The nanobody covered a helical surface of a YlbF family regulator from Thermoanaerobacteraceae, where a tryptophan and a leucine lay among polar and charged side chains. Every structure and binding effect described here was computed rather than measured.

Target: MSLVLAKALELGAALSKCEELREVREAERAMLEDPAARALIEEFQNCRQELEWARLQGMEPTAEQEEAFRSVRERMNANPHIIRFLEVQERFEKVLQQVNQIISHALYGGCGGGCAGCSGCEE

Starting nanobody: QLQLVESGGGLVQAGGSMRLSCAASGSLSGFIVGWHRQAPGKQRELVAAIWKDRTYYDDSVKGRFTISRDNTKNTVYLQMNSLKVEDTAVYYCARNDSGSDYPFSYWGQGTQVTVSS

A model of the two together, with the target as the first chain:
Amino acid sequence: MSLVLAKALELGAALSKCEELREVREAERAMLEDPAARALIEEFQNCRQELEWARLQGMEPTAEQEEAFRSVRERMNANPHIIRFLEVQERFEKVLQQVNQIISHALYGGCGGGCAGCSGCEE
Amino acid sequence: QLQLVESGGGLVQAGGSMRLSCAASGSLSGFIVGWHRQAPGKQRELVAAIWKDRTYYDDSVKGRFTISRDNTKNTVYLQMNSLKVEDTAVYYCARNDSGSDYPFSYWGQGTQVTVSS
């Protein structure tokens, strides 16, 4: 196993134990135990697929389809379990973004100039 | 994550039939699944799609091709009948992602279909 892969396993272990992920899992459970939240999630997914199905056929979504999508999003924003899940998910996503920034800095932070006028700048 | 594996391609004479299979490592239920093809020198094009009980077919294959799925096997099929030389292409299976701006986000490796005259 390479050193890089060994460190990735350690990172995975740390992420699996972090408070932010635990909160996501707890909020997801609470959301899925709420019948109103489950129904809204299912309705949202169906509305989204209706829009995609129309676009796939080269058709514009109808105003009714767009309104249905907007309406379900508004009702999801009023469900406390859905909102809690979205909030904790955002915090966990920020942890992942910070990890990615550390990796990106290590890989690309040493490039001393912009790529527009520089050959050999890593891509 | 989701892996799609096409099979069933090969060489067939014009007028013949062939069935392609797309096996998924995860659920296809509730998602749009499509068969695409890319002929030499052309852009990839959607040939057929399935979502729930709804199907879509490009005009060039309507009446000759049939898309179907078996949710218990996470598999989508493309039955191709009355094949023409113009159907020669690499055929790709793809599934959409409910969170993407693109209609299809997961793609298989492709399977070659060659129709000889």
């Amino acid at each position: 196993m390479s050193l890089v892969l060994a460190k990735a396993l350690e990172l995975g272990a740390a992420l699996s134990k972090c408070e932010e992920l635990r909160e996501v899992r707890e909020a997801e459970r609470a959301m899925l135990e709420d019948p109103a939240a489950r129904a809204l999630i299912e309705e949202f997914q169906n509305c989204r697929q209706e829009l995609e199905w129309a676009r796939l056929q080269g058709m514009e979504p109808t105003a009714e389809q767009e309104e249905a999508f907007r309406s379900v999003r508004e009702r999801m924003n009023a469900n406390p379990h859905i909102i809690r899940f979205l909030e904790v998910q955002e915090r966990f996503e920020k942890v992942l973004q910070q990890v990615n920034q550390i990796i990106s800095h290590a890989l690309y932070g040493g490039c001393g100039g912009g790529c527009a006028g520089c050959s050999g700048c890593e891509e | 994550q989701l892996q799609l594996v096409e099979s069933g391609g090969g060489l067939v004479q014009a007028g013949g039939s062939m069935r392609l299979s797309c096996a998924a490592s995860g659920s296809l239920s509730g998602f749009i699944v499509g068969w695409h093809r890319q002929a030499p020198g052309k852009q990839r094009e959607l040939v057929a799609a399935i979502w729930k009980d709804r199907t879509y077919y490009d005009d060039s294959v309507k009446g000759r091709f049939t898309i179907s799925r078996d949710n218990t096997k996470n598999t989508v099929y493309l039955q191709m009948n009355s094949l023409k030389v113009e159907d020669t292409a690499v055929y790709y299976c793809a599934r959409n992602d409910s969170g993407s701006d693109y209609p299809f986000s997961y793609w298989g490796q492709g399977t070659q279909v060659t129709v000889s005259s």

Numbering ran sequentially along each chain, not by an antibody scheme. All mutations were in the binder, each round starting from the best design so far, the baseline.

## Round 1

Tyrosine 56 to lysine, serine 100 to isoleucine and aspartate 101 to leucine gave far tighter predicted binding. In CDR3, Ser100 and Asp101 had scarcely reached the target. Ile100 now packed against target Phe44, Met76 and Phe85, and Leu101 against target Glu28, Met31, Leu32 and Ile41. In CDR2, Lys56 kept target Trp53 and Gln57 but lost Leu56. Burying nonpolar surface probably helped, although no mutation was tested alone. This became the baseline.

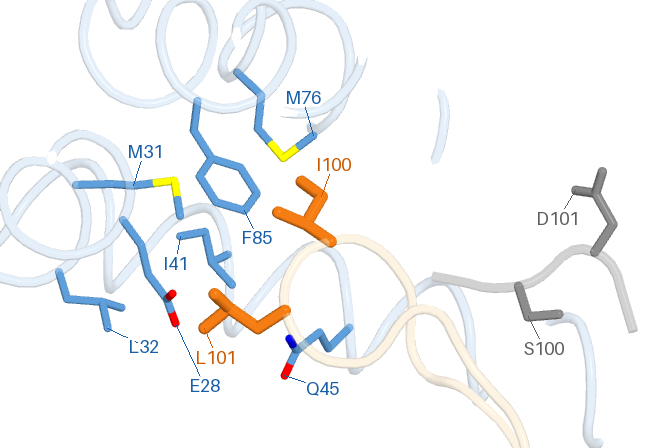
Serine 100 to isoleucine and aspartate 101 to leucine near target Met31, Ile41 and Phe85, with the old binder overlaid on the new pose (old side chains gray, new orange, target blue). Each close-up shows one of several predicted models, with close polar atoms joined by dashes; the text follows the consensus of the predictions, so the two can differ.

## Round 2

With glycine 30 to glutamine, lysine 52 to asparagine, threonine 55 to tyrosine and lysine 56 to tyrosine, the modelled grip loosened. Asn52 lost the lysine's hydrogen bond to target Asn46, perhaps for lack of reach. The other new side chains added no contacts, and the baseline stood.

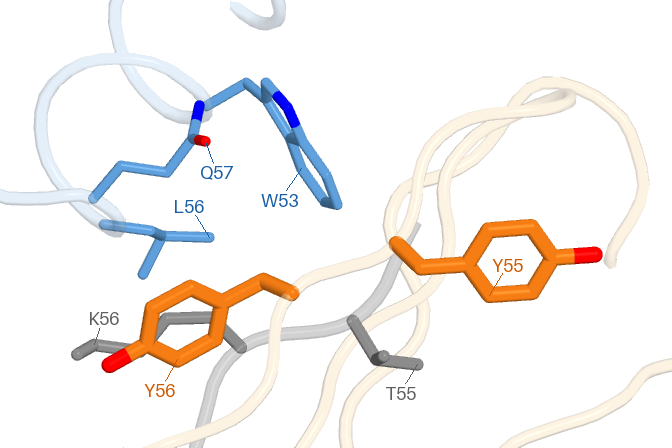
Lysine 56 and threonine 55, each to tyrosine, beside target Trp53, Leu56 and Gln57.

## Round 3

Given phenylalanine 31 to leucine, alanine 49 to serine and isoleucine 100 to tryptophan, the nanobody was expected to bind worse. Trp100 reached target Ile41, Ile82 and Leu86 but left Phe44. Binder Gly30 and Asn96 lost hydrogen bonds to target Gln49, while binder Ile32 gained one, suggesting a shifted fit.

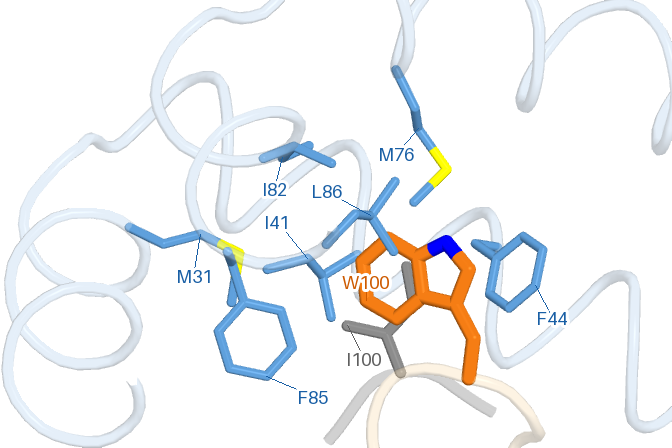
Isoleucine 100 to tryptophan among target Phe44, Met76, Ile82 and Phe85.

## Round 4

For tryptophan 51 to phenylalanine, asparagine 96 to phenylalanine, tyrosine 102 to glycine and proline 103 to serine, the binding prediction improved. Phe51 preserved the packing on target Gln49, Glu50 and Trp53. In CDR3, Phe96 bonded to target Gln49 through a backbone contact and added packing on Gln49 and Glu52. Ser103 gained a hydrogen bond to target Arg48, which lost its salt bridge to binder Asp97. Position 102 still made no lasting contact. Credit could not be divided, and all four mutations entered the baseline.

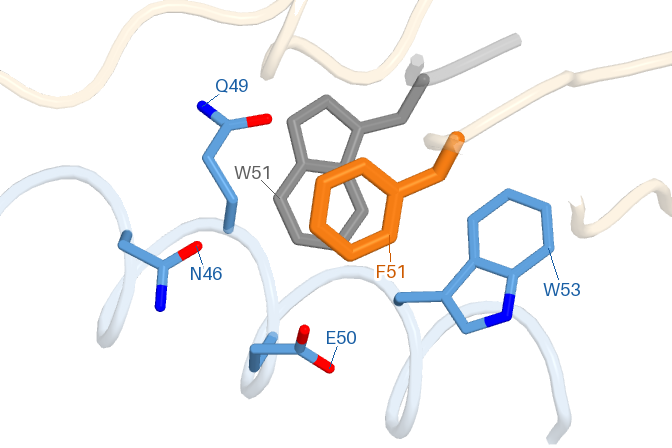
Tryptophan 51 to phenylalanine against target Gln49, Glu50 and Trp53.

## Round 5

Isoleucine 32 to leucine, lysine 52 to arginine, lysine 56 to phenylalanine and serine 98 to threonine lowered the predicted affinity. Leu32 in CDR1 stopped packing on target Gln49, and Phe56 left target Leu56. Arg52 kept the salt bridge to target Glu50 but not the bond to Asn46, and Thr98 lost the bond to target Gln49. Small losses plausibly added up.

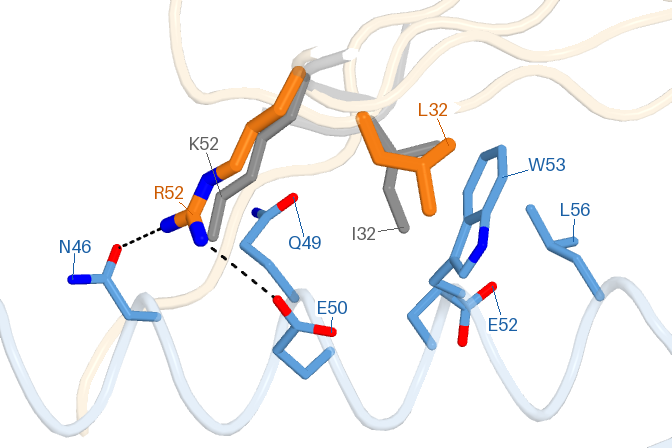
Isoleucine 32 to leucine and lysine 52 to arginine near target Asn46, Gln49 and Glu50.

## Round 6

Phenylalanine 51 to tyrosine, arginine 54 to glycine and isoleucine 100 to leucine were roughly neutral for computed binding. Arg54's salt bridge to target Glu50 disappeared, but Tyr51 hydrogen-bonded to that glutamate, possibly compensating. Leu100 held target Met31, Ile41 and Phe85 while releasing Phe44 and Met76. The baseline was kept.

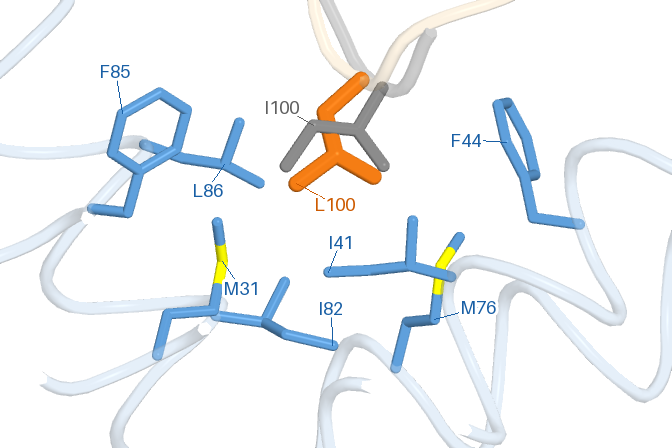
Isoleucine 100 to leucine among target Met31, Ile41, Phe44 and Phe85.

## Round 7

Phenylalanine 51 to tryptophan, isoleucine 100 to glycine and leucine 101 to aspartate gave far looser predicted binding. Trp51 kept the same partners, but Gly100 and Asp101 abandoned the target's hydrophobic patch, reaching only its Arg48. Glycine has no side chain to bury and aspartate resists burial, which probably explained much of the drop.

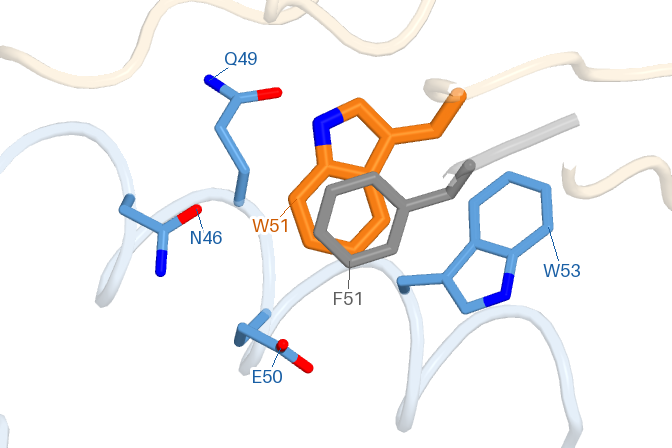
Phenylalanine 51 to tryptophan beside target Gln49, Glu50 and Trp53.

## Round 8

With isoleucine 32 to aspartate, lysine 52 to asparagine and threonine 55 to aspartate, the modelled grip was far weaker. The variant could not be placed reliably, so its contacts were unknown. Ile32 had rested against target Gln49, Glu52, Trp53 and Leu56, where a carboxylate would presumably face both nonpolar surface and a like charge.

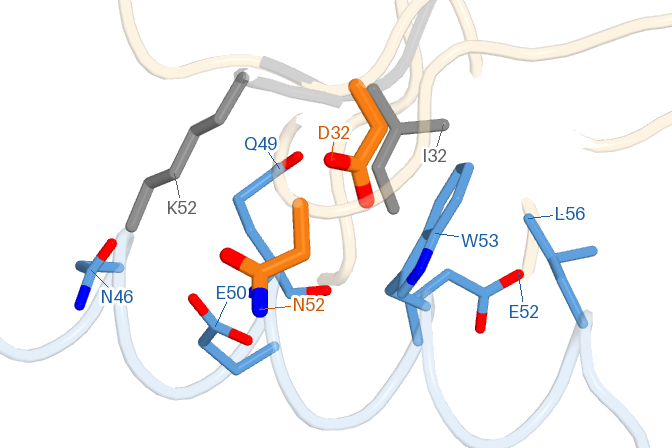
Isoleucine 32 to aspartate and lysine 52 to asparagine, overlaid on the earlier pose near target Glu50, Glu52 and Trp53.

## Round 9

Given lysine 52 to serine, lysine 56 to threonine and serine 98 to glutamate, the nanobody was expected to bind less well. Glu98 formed a salt bridge with target Arg48, and Thr56 a hydrogen bond with target Gln57. These apparently did not repay the loss of Lys52's links to target Asn46 and Glu50, Lys56's packing on target Leu56 and Ser98's bond to target Gln49.

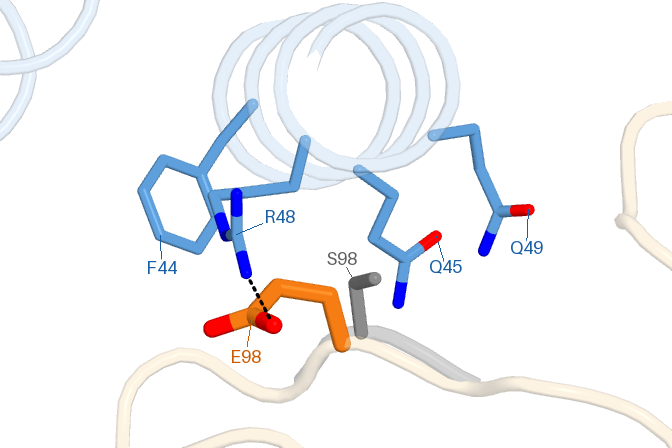
Serine 98 to glutamate near target Phe44, Gln45 and Arg48.

## Round 10

For glycine 30 to phenylalanine, phenylalanine 31 to leucine and phenylalanine 51 to serine, the binding prediction weakened sharply. No trustworthy pose emerged. The two CDR1 residues had only grazed target Gln49, so removing the Phe51 ring from target Gln49, Glu50 and Trp53 was a plausible but unproven cause.

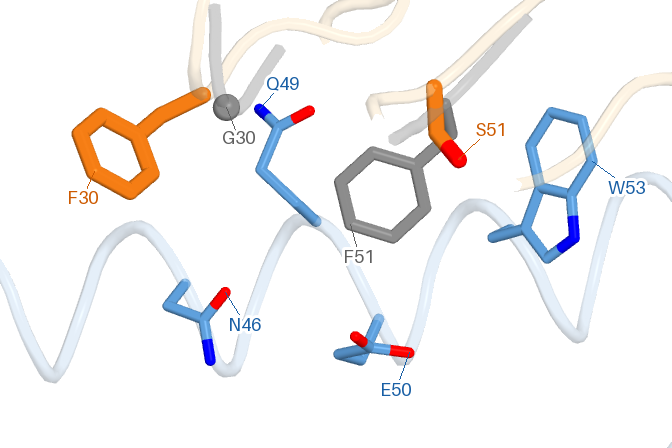
Phenylalanine 51 to serine and glycine 30 to phenylalanine, overlaid on the earlier pose near target Gln49 and Trp53.

## Round 11

Arginine 54 to phenylalanine, phenylalanine 96 to serine and serine 103 to asparagine left the predicted affinity far lower. Phe54 still touched target Trp53 but could not form a salt bridge with Glu50. The small Ser96 lost the packing on target Gln49 and Glu52, while Asn103 kept the bond to target Arg48. Unlike in round 6, no new bond replaced the arginine's.

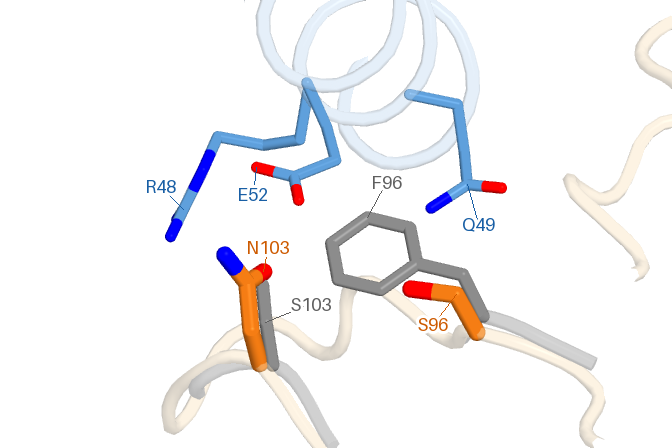
Phenylalanine 96 to serine and serine 103 to asparagine near target Arg48, Gln49 and Glu52.

## Round 12

Isoleucine 50 to proline, phenylalanine 51 to tryptophan and serine 98 to arginine were strongly unfavorable for computed binding. The pose was too uncertain to supply contacts. Trp51 had fitted earlier designs, but proline may have distorted the strand entering CDR2, and Arg98 may have repelled target Arg48, against which the serine had lain.

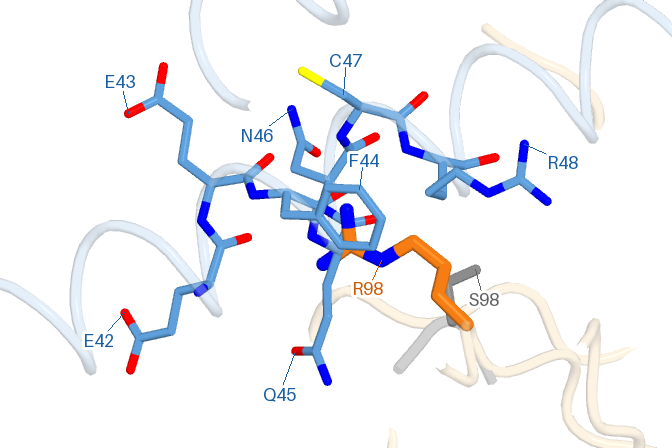
Serine 98 to arginine, overlaid on the earlier pose near target Gln45 and Arg48.

## Round 13

Phenylalanine 51 to asparagine, arginine 54 to leucine and leucine 101 to phenylalanine gave much looser predicted binding. Phe101 added target Leu86 to the leucine's partners, Phe85 and Gln89. However, target Glu50 lost its packing with binder position 51 and its salt bridges with binder positions 52 and 54, which probably outweighed that addition.

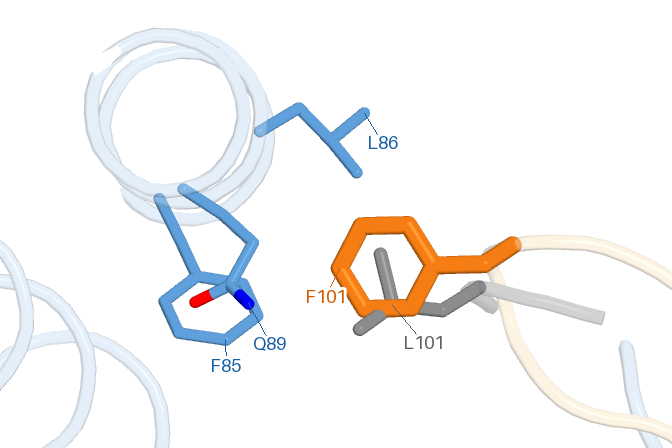
Leucine 101 to phenylalanine beside target Phe85, Leu86 and Gln89.

## Round 14

With phenylalanine 31 to aspartate, lysine 56 to glutamine, phenylalanine 96 to methionine and glycine 99 to leucine, the modelled grip slackened greatly. Gln56 lost target Gln57, and Met96 traded target Gln49 and Glu52 for Leu56. Leu99 met target Arg48, but binder Leu101 left target Phe85 and Gln89, suggesting that CDR3 had been displaced.

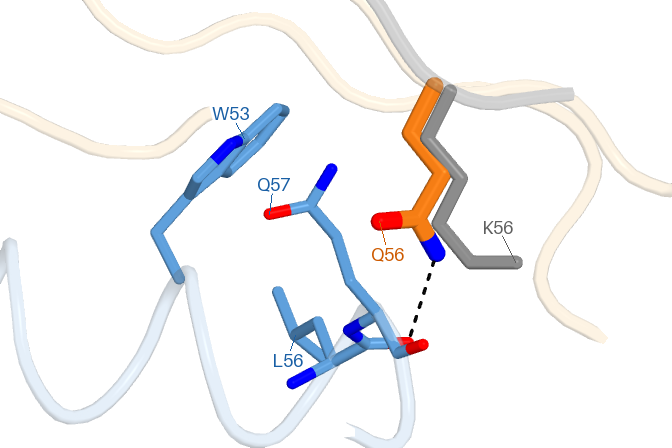
Lysine 56 to glutamine near target Trp53, Leu56 and Gln57.

## Round 15

Given glycine 30 to aspartate, alanine 49 to methionine, phenylalanine 96 to isoleucine and leucine 101 to glutamine, poorer binding was expected. Met49 reached target Leu56, and Gln101 hydrogen-bonded to target Gln89. Ile96 lost the packing on target Gln49 and Glu52, perhaps because a short, branched side chain could not span them as the ring had.

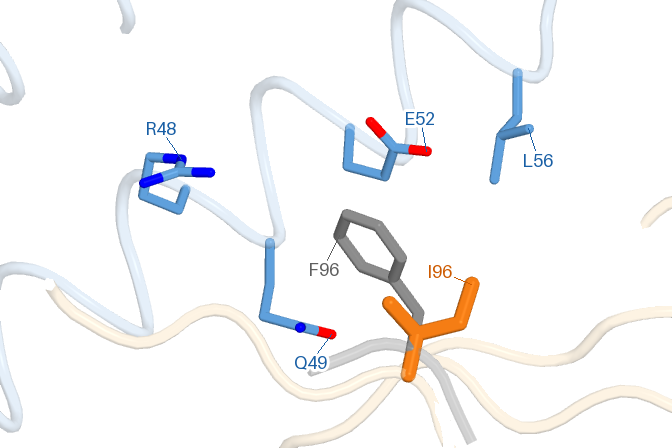
Phenylalanine 96 to isoleucine near target Gln49 and Glu52.

## Round 16

Phenylalanine 31 to asparagine, serine 98 to glutamine, glycine 99 to tryptophan and isoleucine 100 to tryptophan were highly unfavorable for predicted binding. Gln98 hydrogen-bonded to target Arg48 instead of Gln49. Trp100 gained target Leu86 but lost Met31, Ile41 and Phe85, and Trp99 merely brushed target Phe44. Adjacent tryptophans were probably too bulky to seat well.

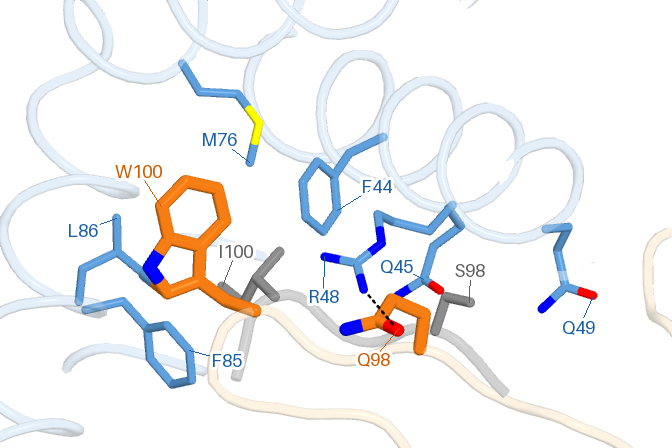
Isoleucine 100 to tryptophan and serine 98 to glutamine near target Phe44, Arg48 and Met76.

## Final design

The round 4 design ranked best, with predicted binding far better than the start and an interface modelled with moderate confidence. It carried Phe51, Lys56, Phe96, Ile100, Leu101, Gly102 and Ser103.

Final nanobody: QLQLVESGGGLVQAGGSMRLSCAASGSLSGFIVGWHRQAPGKQRELVAAIFKDRTKYDDSVKGRFTISRDNTKNTVYLQMNSLKVEDTAVYYCARFDSGILGSFSYWGQGTQVTVSS

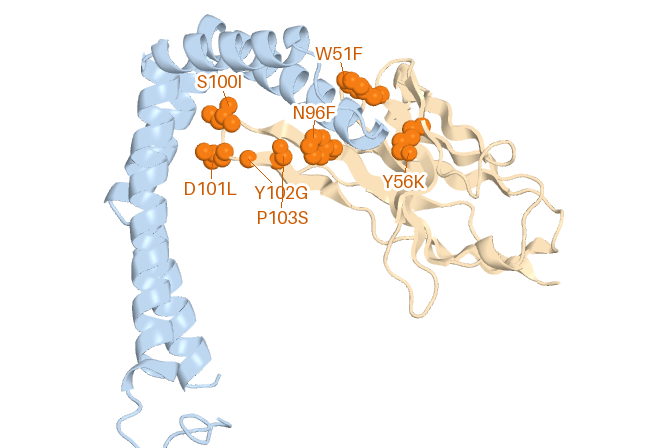
The final complex, target pale blue and binder pale orange, with side chains changed from the start as orange spheres.

Because mutations came in groups, preferences at single positions remained inferences. The predictions favored medium-sized hydrophobic residues at binder positions 100 and 101, covering the patch around target Met31, Ile41, Phe44, Met76 and Phe85. Along the target helix from Gln49 to Leu56, they favored binder Ile32, Phe96 and an aromatic ring at 51. Binder Lys52 and Arg54 complemented target Glu50, while small polar residues at binder 98 and 103 suited target Arg48.

The predictions disfavored designs that put acids at binder 32 or 101, proline at 50 or tryptophan at 100, removed the rings at 51 or 96, or left target Glu50 without polar partners.